Designing a minibinder against a VRR-NUC domain protein

A tyrosine stands out on one strand of this target, a VRR-NUC domain protein from Bacillota, offering a ring to pack against and a hydroxyl for hydrogen bonding. Both helices of the 69-residue starting minibinder reach it. Every structure and outcome here is computed, and none comes from a binding experiment.

Target sequence: MVEQEKKVEKAMVRMLWNLGCESYKFVSPNCRGVPDRLFITEEGKVFFAELKTIKGRLSSLQENQIKKLKALKQEVYVIYGMEGVRKFVEDFQNNRLSGTEYR

Starting binder: LAGLTPEERIRHRHKIRDVPVLESLIGEATATLASGKLTDPGSRALLAFVRGQMREIVARLKREIAADQ

Structure prediction before any mutation:
Amino acid sequence: MVEQEKKVEKAMVRMLWNLGCESYKFVSPNCRGVPDRLFITEEGKVFFAELKTIKGRLSSLQENQIKKLKALKQEVYVIYGMEGVRKFVEDFQNNRLSGTEYR
Amino acid sequence: LAGLTPEERIRHRHKIRDVPVLESLIGEATATLASGKLTDPGSRALLAFVRGQMREIVARLKREIAADQ
């Protein structure tokens, strides 16, 4: 489970890096429910992302913090498994990112 | 970031690109926290935490740029 999540994370970081996005991981984000990563695109746009296995779930704390970030006008995504990563990257490339969850 | 050679700027281009983006976000967070418009304690704590994390990232990026040979 932990190994699979790391694989999902590495894939997303690598694929977005190839598209000009840099990734920055937050220290101890789980204890506050904050998404693990911030991405900055080549154009200087910013979004938060949480990477999960395909069977992963958001905790109530994570859901609340995501709501608060969205109320602060931040882009936040939760990506589940390798399928979620592929769908996210496709929408990213075509400027059609939408919603929160990518499965 | 001032004083870097052209070669150092190429080597660190993503870090150099992202420092001002992060500093702008830190400034926006600071202004929001100072404005009185964000009153929910949980939202204020979240924004302060995220600002702190961005500050740490900026400090790390500046150190990495300075340490590279």

Each candidate makes substitutions in the template, meaning the best binder design so far, and is judged against it.

1. Binder L38, in the loop, rests on target L72, while L46 in helix 2 lies against target Q65, K68 and L69. What happens with L38M and L46N? Prediction: The pair is computed to be unfavorable. M38 keeps its partner, and N46 hydrogen-bonds to target Q65 and the R32 backbone but leaves K68 and L69. The new bonds may not repay the loss of leucine's nonpolar packing.

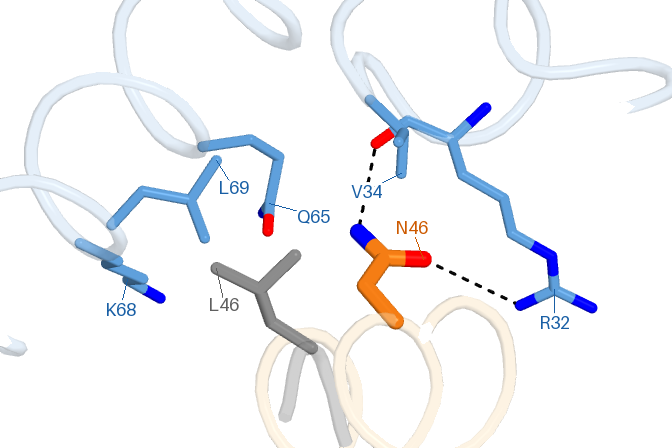
L46N is shown with the old side chain gray, the new one orange, and target R32, V34, Q65, K68 and L69 blue. In every panel, a dashed line is a polar contact in that particular model; some don't hold up in repeat predictions, and the text doesn't count them.

2. Binder D18 hydrogen-bonds to target Y24 and touches I40, and binder Q53 lies on target F26 and V27, bonding to the latter's backbone. How do D18E and Q53L fare? Prediction: They are computed to be strongly unfavorable. E18 keeps the tyrosine bond but brings its negative charge near target E22, while L53 retains only F26. Repulsion and the missing backbone bond could both contribute.

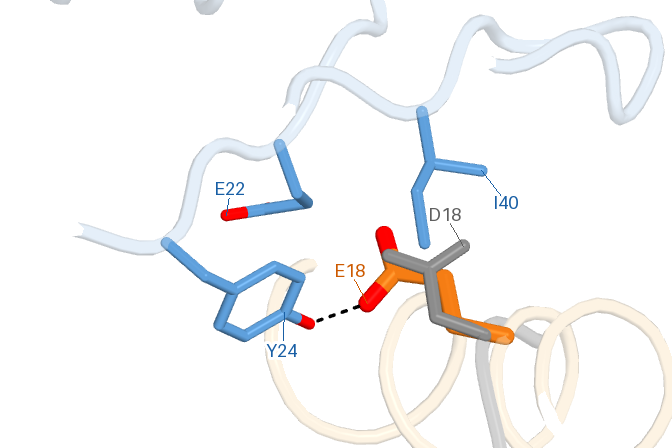
D18E is shown beside target E22, Y24 and I40.

3. Binder V21 touches target I40, and binder Q53 meets target F26 and V27. What follows from the aromatic substitutions V21W and Q53Y? Prediction: The result is strongly unfavorable. The binder cannot be placed on the target with confidence, so there are no new contacts to interpret. Crowding by the larger rings is only a guess.

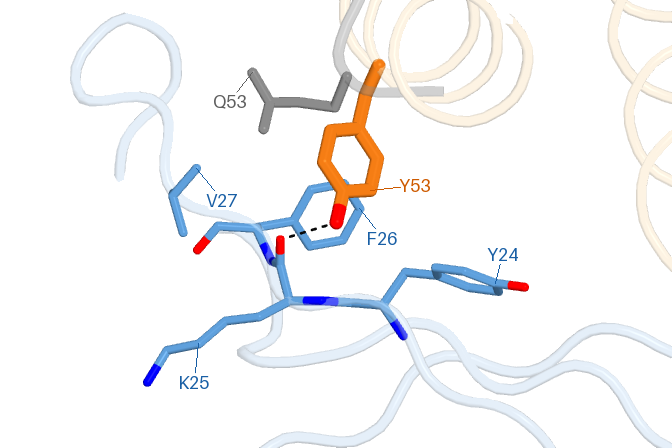
Q53Y appears with target Y24, K25, F26 and V27.

4. In helix 2, binder F49 lies against target R32 and V34, and binder V50 against target F48. What do F49D and V50L do? Prediction: Their effect is computed to be about neutral, and the template stays. D49 contacts the target loop from P29 to C31, bonding to the backbone of N30 and C31, while L50 adds target F26. These gains may offset the lost ring.

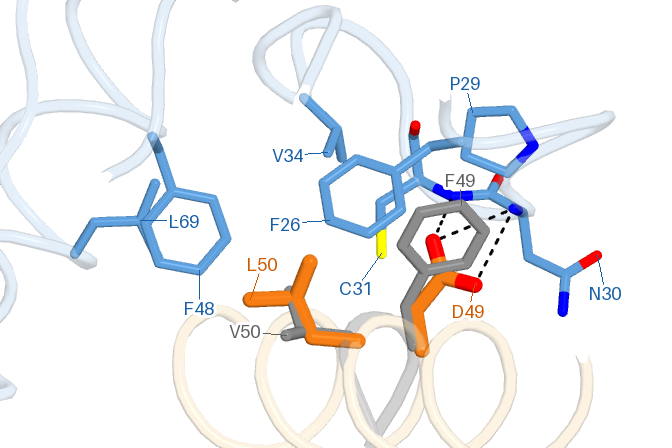
F49D and V50L are drawn among target F26, P29, N30, C31, V34, F48 and L69.

5. Binder R17 bonds to the backbone of target G20 and I40 and touches E42, while binder L61 rests on target Y24. How does the site respond to R17F and L61W? Prediction: This candidate is computed to be highly unfavorable. W61 adds a hydrogen bond to the tyrosine, but F17 has no lasting partner, and binder H14 loses its bond to target E22. Phenylalanine cannot replace arginine's hydrogen bonds, which is probably part of the cost.

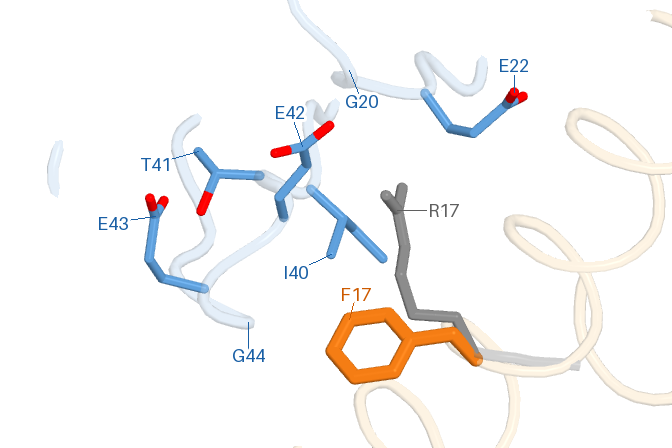
R17F is shown near target G20, E22 and I40 through G44.

6. In the binder's loop, L38 touches target L72, and D40 only grazes target K68. What comes of L38S with D40Q? Prediction: The change is unfavorable. Neither new residue holds a steady contact with the target. Serine is likely too short and polar to cover L72 as leucine does, although the removed charge at position 40 may also count.

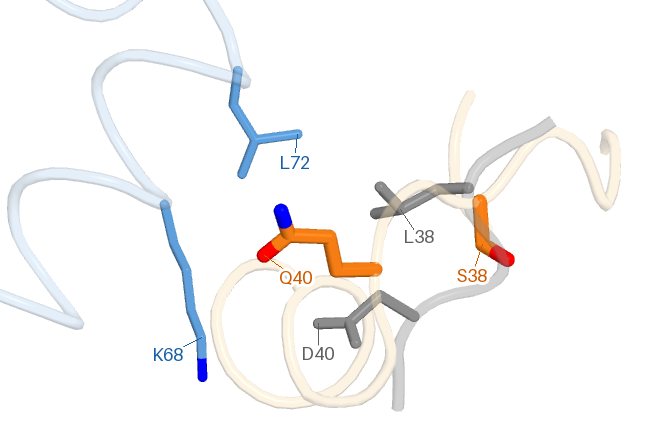
L38S and D40Q appear with target K68 and L72.

7. Binder D18 bonds to target Y24 and lies against I40, and binder L25 sits on target V46. Where do D18I and L25K lead? Prediction: Together they are computed to be favorable, and this candidate becomes the template. I18 packs against target E22, Y24 and I40, while binder K25 keeps V46 and hydrogen-bonds to target Q74. Binder E7 and R11 gain contact with target W17, and R11 forms a salt bridge with E22. Lysine's nonpolar stem and polar tip seem suited to its two partners, but neither substitution can be credited alone.

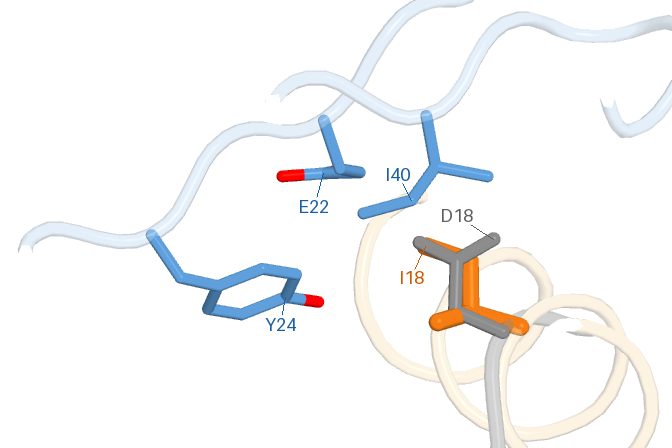
D18I is drawn against target E22, Y24 and I40.

8. Binder D40 skims target K68, and binder L61 leans on target Y24. What is the effect of D40F and L61Y? Prediction: It is computed to be strongly unfavorable. No reliable arrangement of the complex emerges, so contacts cannot explain the result.

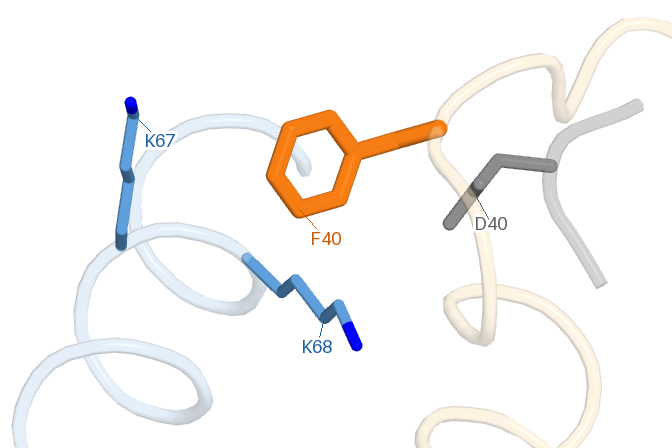
D40F, laid onto the template's pose, is shown near target K67 and K68.

9. In this template, binder F49 covers target S28, C31 and V34, and binder I57 touches target Y24. How do F49V and I57M compare? Prediction: They come out as unfavorable. M57 extends its reach to target F26 and L38, but V49 keeps only C31. Since an earlier candidate tolerates aspartate at 49, the trouble may be losing the ring without gaining hydrogen bonds in return.

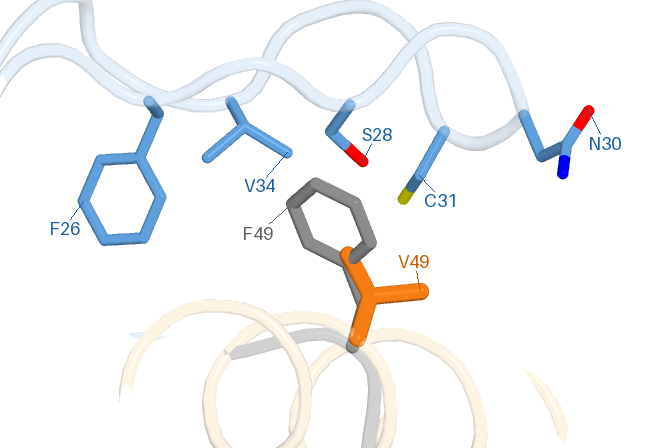
F49V is shown with target F26, S28, N30, C31 and V34.

10. Binder K25 meets target V46 and Q74, and binder F49 meets target S28, C31 and V34. What if both become tyrosine, through K25Y and F49Y? Prediction: The computed outcome is essentially unchanged, so the template is kept. Y25 holds V46 but drops the Q74 bond, while Y49 preserves the ring's contacts and bonds to the S28 backbone. One hydrogen bond may balance the other.

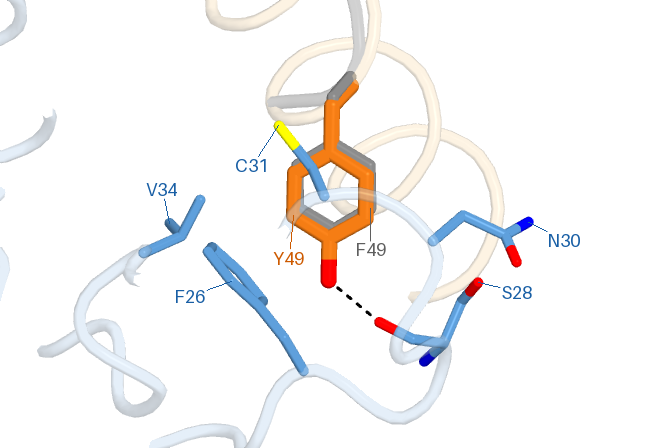
F49Y appears beside target F26, S28, N30, C31 and V34.

11. Binder D40 and R60 make only glancing contact with target K68 and Y24, respectively. What do D40G and R60E bring? Prediction: The pair is computed to be very unfavorable. Neither new residue engages the target, and binder L38, L46 and M54 each lose a packing contact. A looser loop or altered charge might shift the binder, though the contacts leave the cause open.

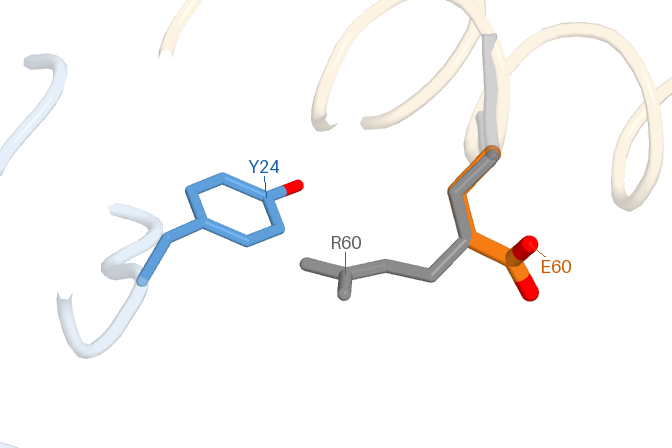
R60E is drawn with target Y24.

12. Binder L38 touches target L72, and binder L46 fits among target V34, Q65, K68 and L69. How do the nonpolar substitutions L38F and L46M turn out? Prediction: They are strongly unfavorable. F38 stays on L72, and M46 trades K68 for L72. Farther away, binder E7 loses target W17 and binder M54 loses target L38, suggesting that the new shapes disturb how both helices sit.

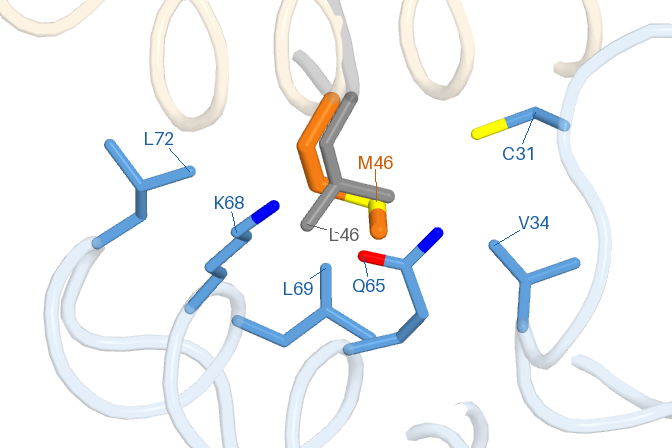
L46M is shown among target C31, V34, Q65, K68, L69 and L72.

13. Binder H14 hydrogen-bonds to target E22, and binder V21 now lies on target G44. What results from H14Y and V21N? Prediction: A large unfavorable change is computed. N21 stays on G44, but Y14 turns from E22 to target G20 and E42, bonding to the latter. Binder R17 exchanges its backbone bonds to target G20 and T41 for one to E42. The rearranged network appears to be a poor replacement.

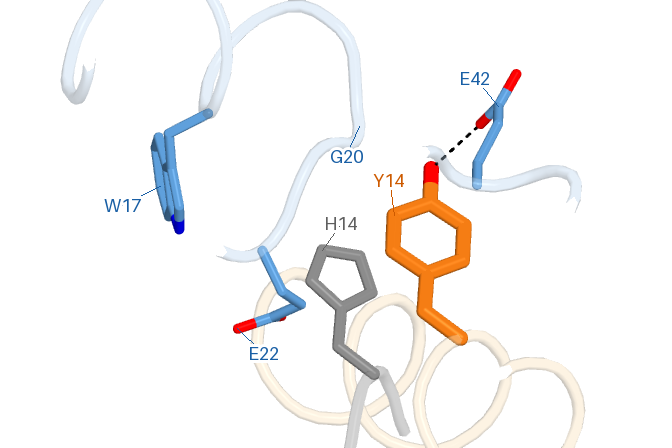
H14Y appears with target W17, G20, E22 and E42.

14. Binder R11 lies on target W17 and pairs with E22, while binder V21 touches target G44. What about R11L and V21I? Prediction: This candidate is computed to be unfavorable. I21 adds target I40, but L11 makes no stable contact, and binder E7 also leaves W17. The extra packing probably cannot make up for these losses, which include the salt bridge.

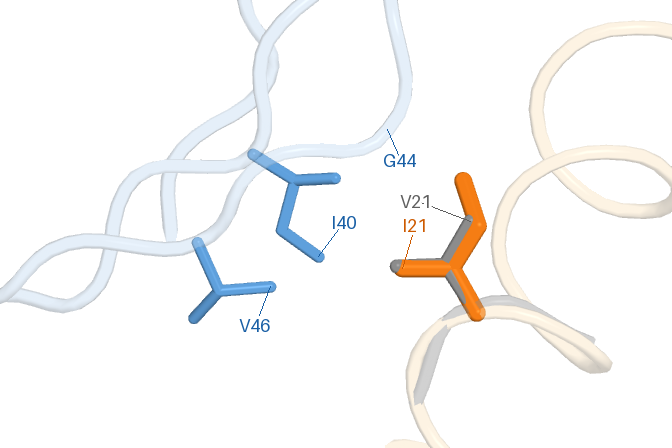
V21I is drawn beside target I40, G44 and V46.

15. Binder L22 and V50 rest on the target's strands, at I40 and F48 respectively. How are L22V and V50M received? Prediction: They are computed to be highly unfavorable. M50 adds target L69 and Q74, whereas V22 scarcely reaches I40, and binder H14 and R17 lose hydrogen bonds. Shortening one side chain while lengthening the other may tilt helix 1 away from its polar partners.

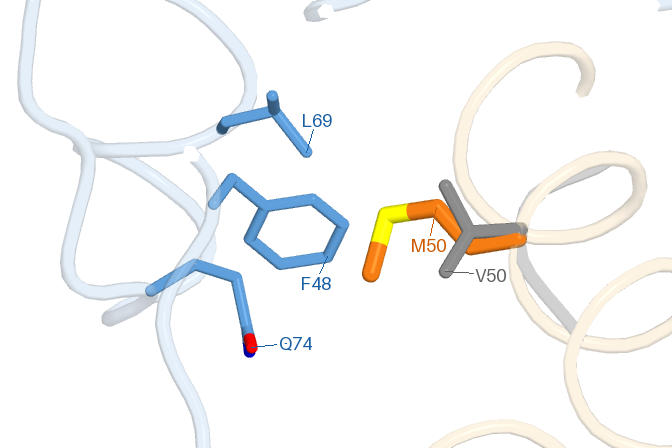
V50M is shown with target F48, L69 and Q74.

16. Binder V21 contacts target G44, and its neighbor L22 contacts target I40. What happens under V21A and L22Y? Prediction: The outcome is strongly unfavorable. Both contacts survive and Y22 adds target V46, yet binder R11 and H14 lose their bonds to target E22, and binder R17 its bond to target G20. Here too, changes in size seem to unsettle the polar network along the helix.

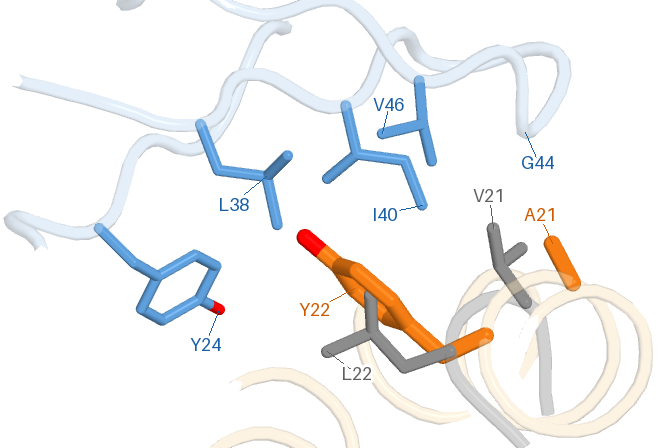
V21A and L22Y appear among target Y24, L38, I40, G44 and V46.

17. Binder R11 engages target W17 and E22, and binder Q53 engages target F26 and the V27 backbone. How does R11K fare alongside Q53Y? Prediction: The combination is computed to be very unfavorable. K11 finds no steady partner despite keeping the charge. Y53 stays on F26 but bonds to the backbone of target K25 instead. Arginine's broad tip and glutamine's particular reach may both matter.

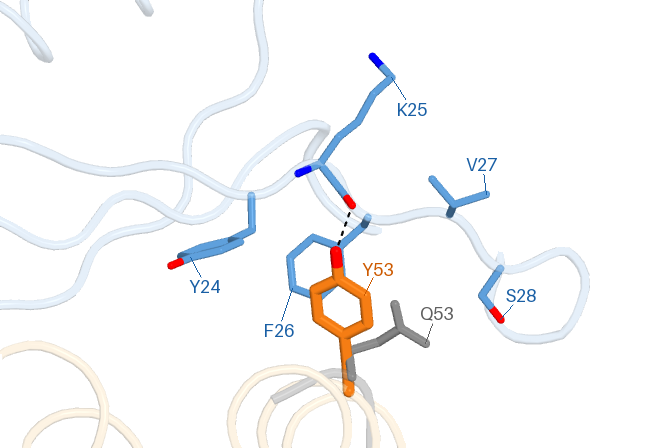
Q53Y is drawn next to target Y24, K25, F26, V27 and S28.

18. Binder I18 lies against target E22, Y24 and I40, while binder A31 has no regular contact with the target. What do I18D and A31R produce? Prediction: They are computed to be favorable, and both pass into the template. D18 restores the hydrogen bond to Y24, and binder R17 regains the I40 backbone. Binder E7 gains a salt bridge to target R14, although binder R11 now sits near that same positive charge. R31 has no steady partner, so any contribution is presumably indirect and cannot be separated from that of D18.

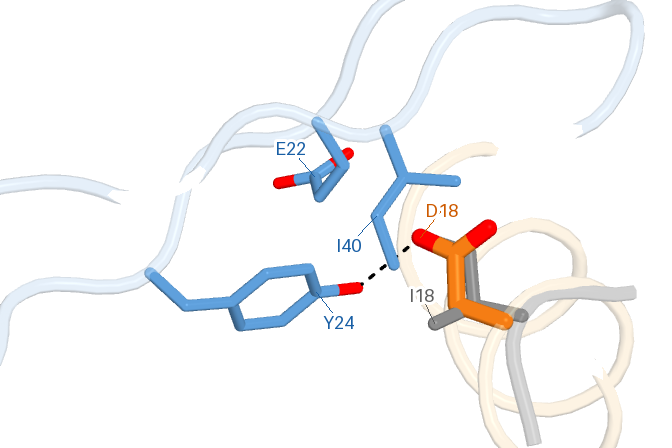
I18D is shown against target E22, Y24 and I40.

19. Binder I10 touches target W17, and binder L47 touches target L72. What follows from I10G and L47S? Prediction: The computed effect is strongly unfavorable. G10 loses the tryptophan, as does binder R11, and S47 only brushes L72. Less nonpolar cover is a likely cause, and glycine may also weaken helix 1.

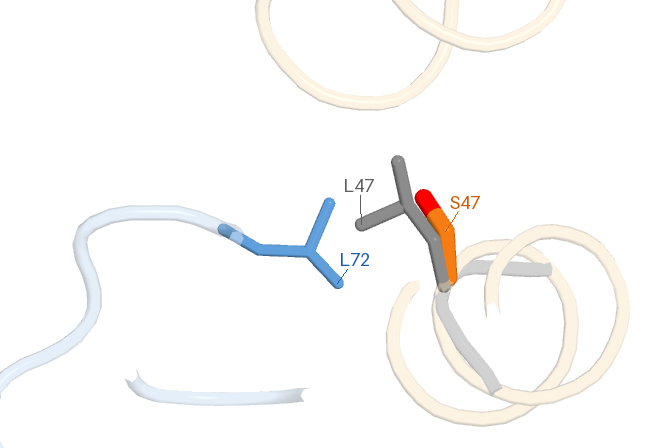
L47S appears beside target L72.

The best design overall is candidate 18, computed to be far more favorable than the start. It carries L25K and A31R, with position 18 back at its original aspartate, and its interface is predicted with confidence.

Final binder: LAGLTPEERIRHRHKIRDVPVLESKIGEATRTLASGKLTDPGSRALLAFVRGQMREIVARLKREIAADQ

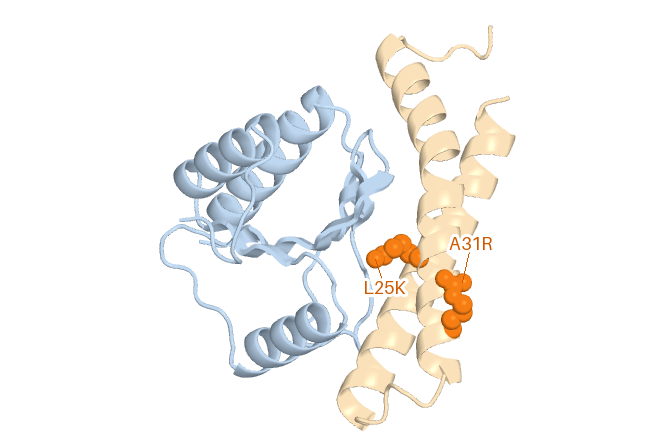
The final complex is shown with the target pale blue, the binder pale orange, and the side chains from L25K and A31R as orange spheres.

What does this target want from a binder? Because the substitutions come in pairs, preferences at single positions are inferences. Along helix 1, the predictions favor a polar network: binder R11 and H14 bonding to target E22, binder R17 to the target backbone, and binder E7 to target R14, with E7, I10 and R11 also covering target W17. Aspartate and isoleucine both appear at binder position 18 in favorable candidates. Lysine at binder position 25 spans target V46 and Q74, though tyrosine is tolerated there alongside F49Y.

For packing, the predictions favor keeping the binder's medium-sized nonpolar side chains: V21 and L22 on target I40, V50 on target F48, M54 on target L38, and I57 and L61 on target Y24. Binder leucines 38, 46 and 47 cover the target helix from Q65 to L72. Facing the target loop, binder position 53 appears to prefer glutamine, while 49 accepts an aromatic ring or, with V50L, a hydrogen-bonding aspartate.

The predictions argue against placing a longer acidic side chain near target E22, replacing the leucines at 38, 46 and 47 with small polar residues, or resizing binder positions 21 and 22. They also advise care at binder D40, despite its faint contact. A new contact is best weighed against whatever is lost across the rest of the interface.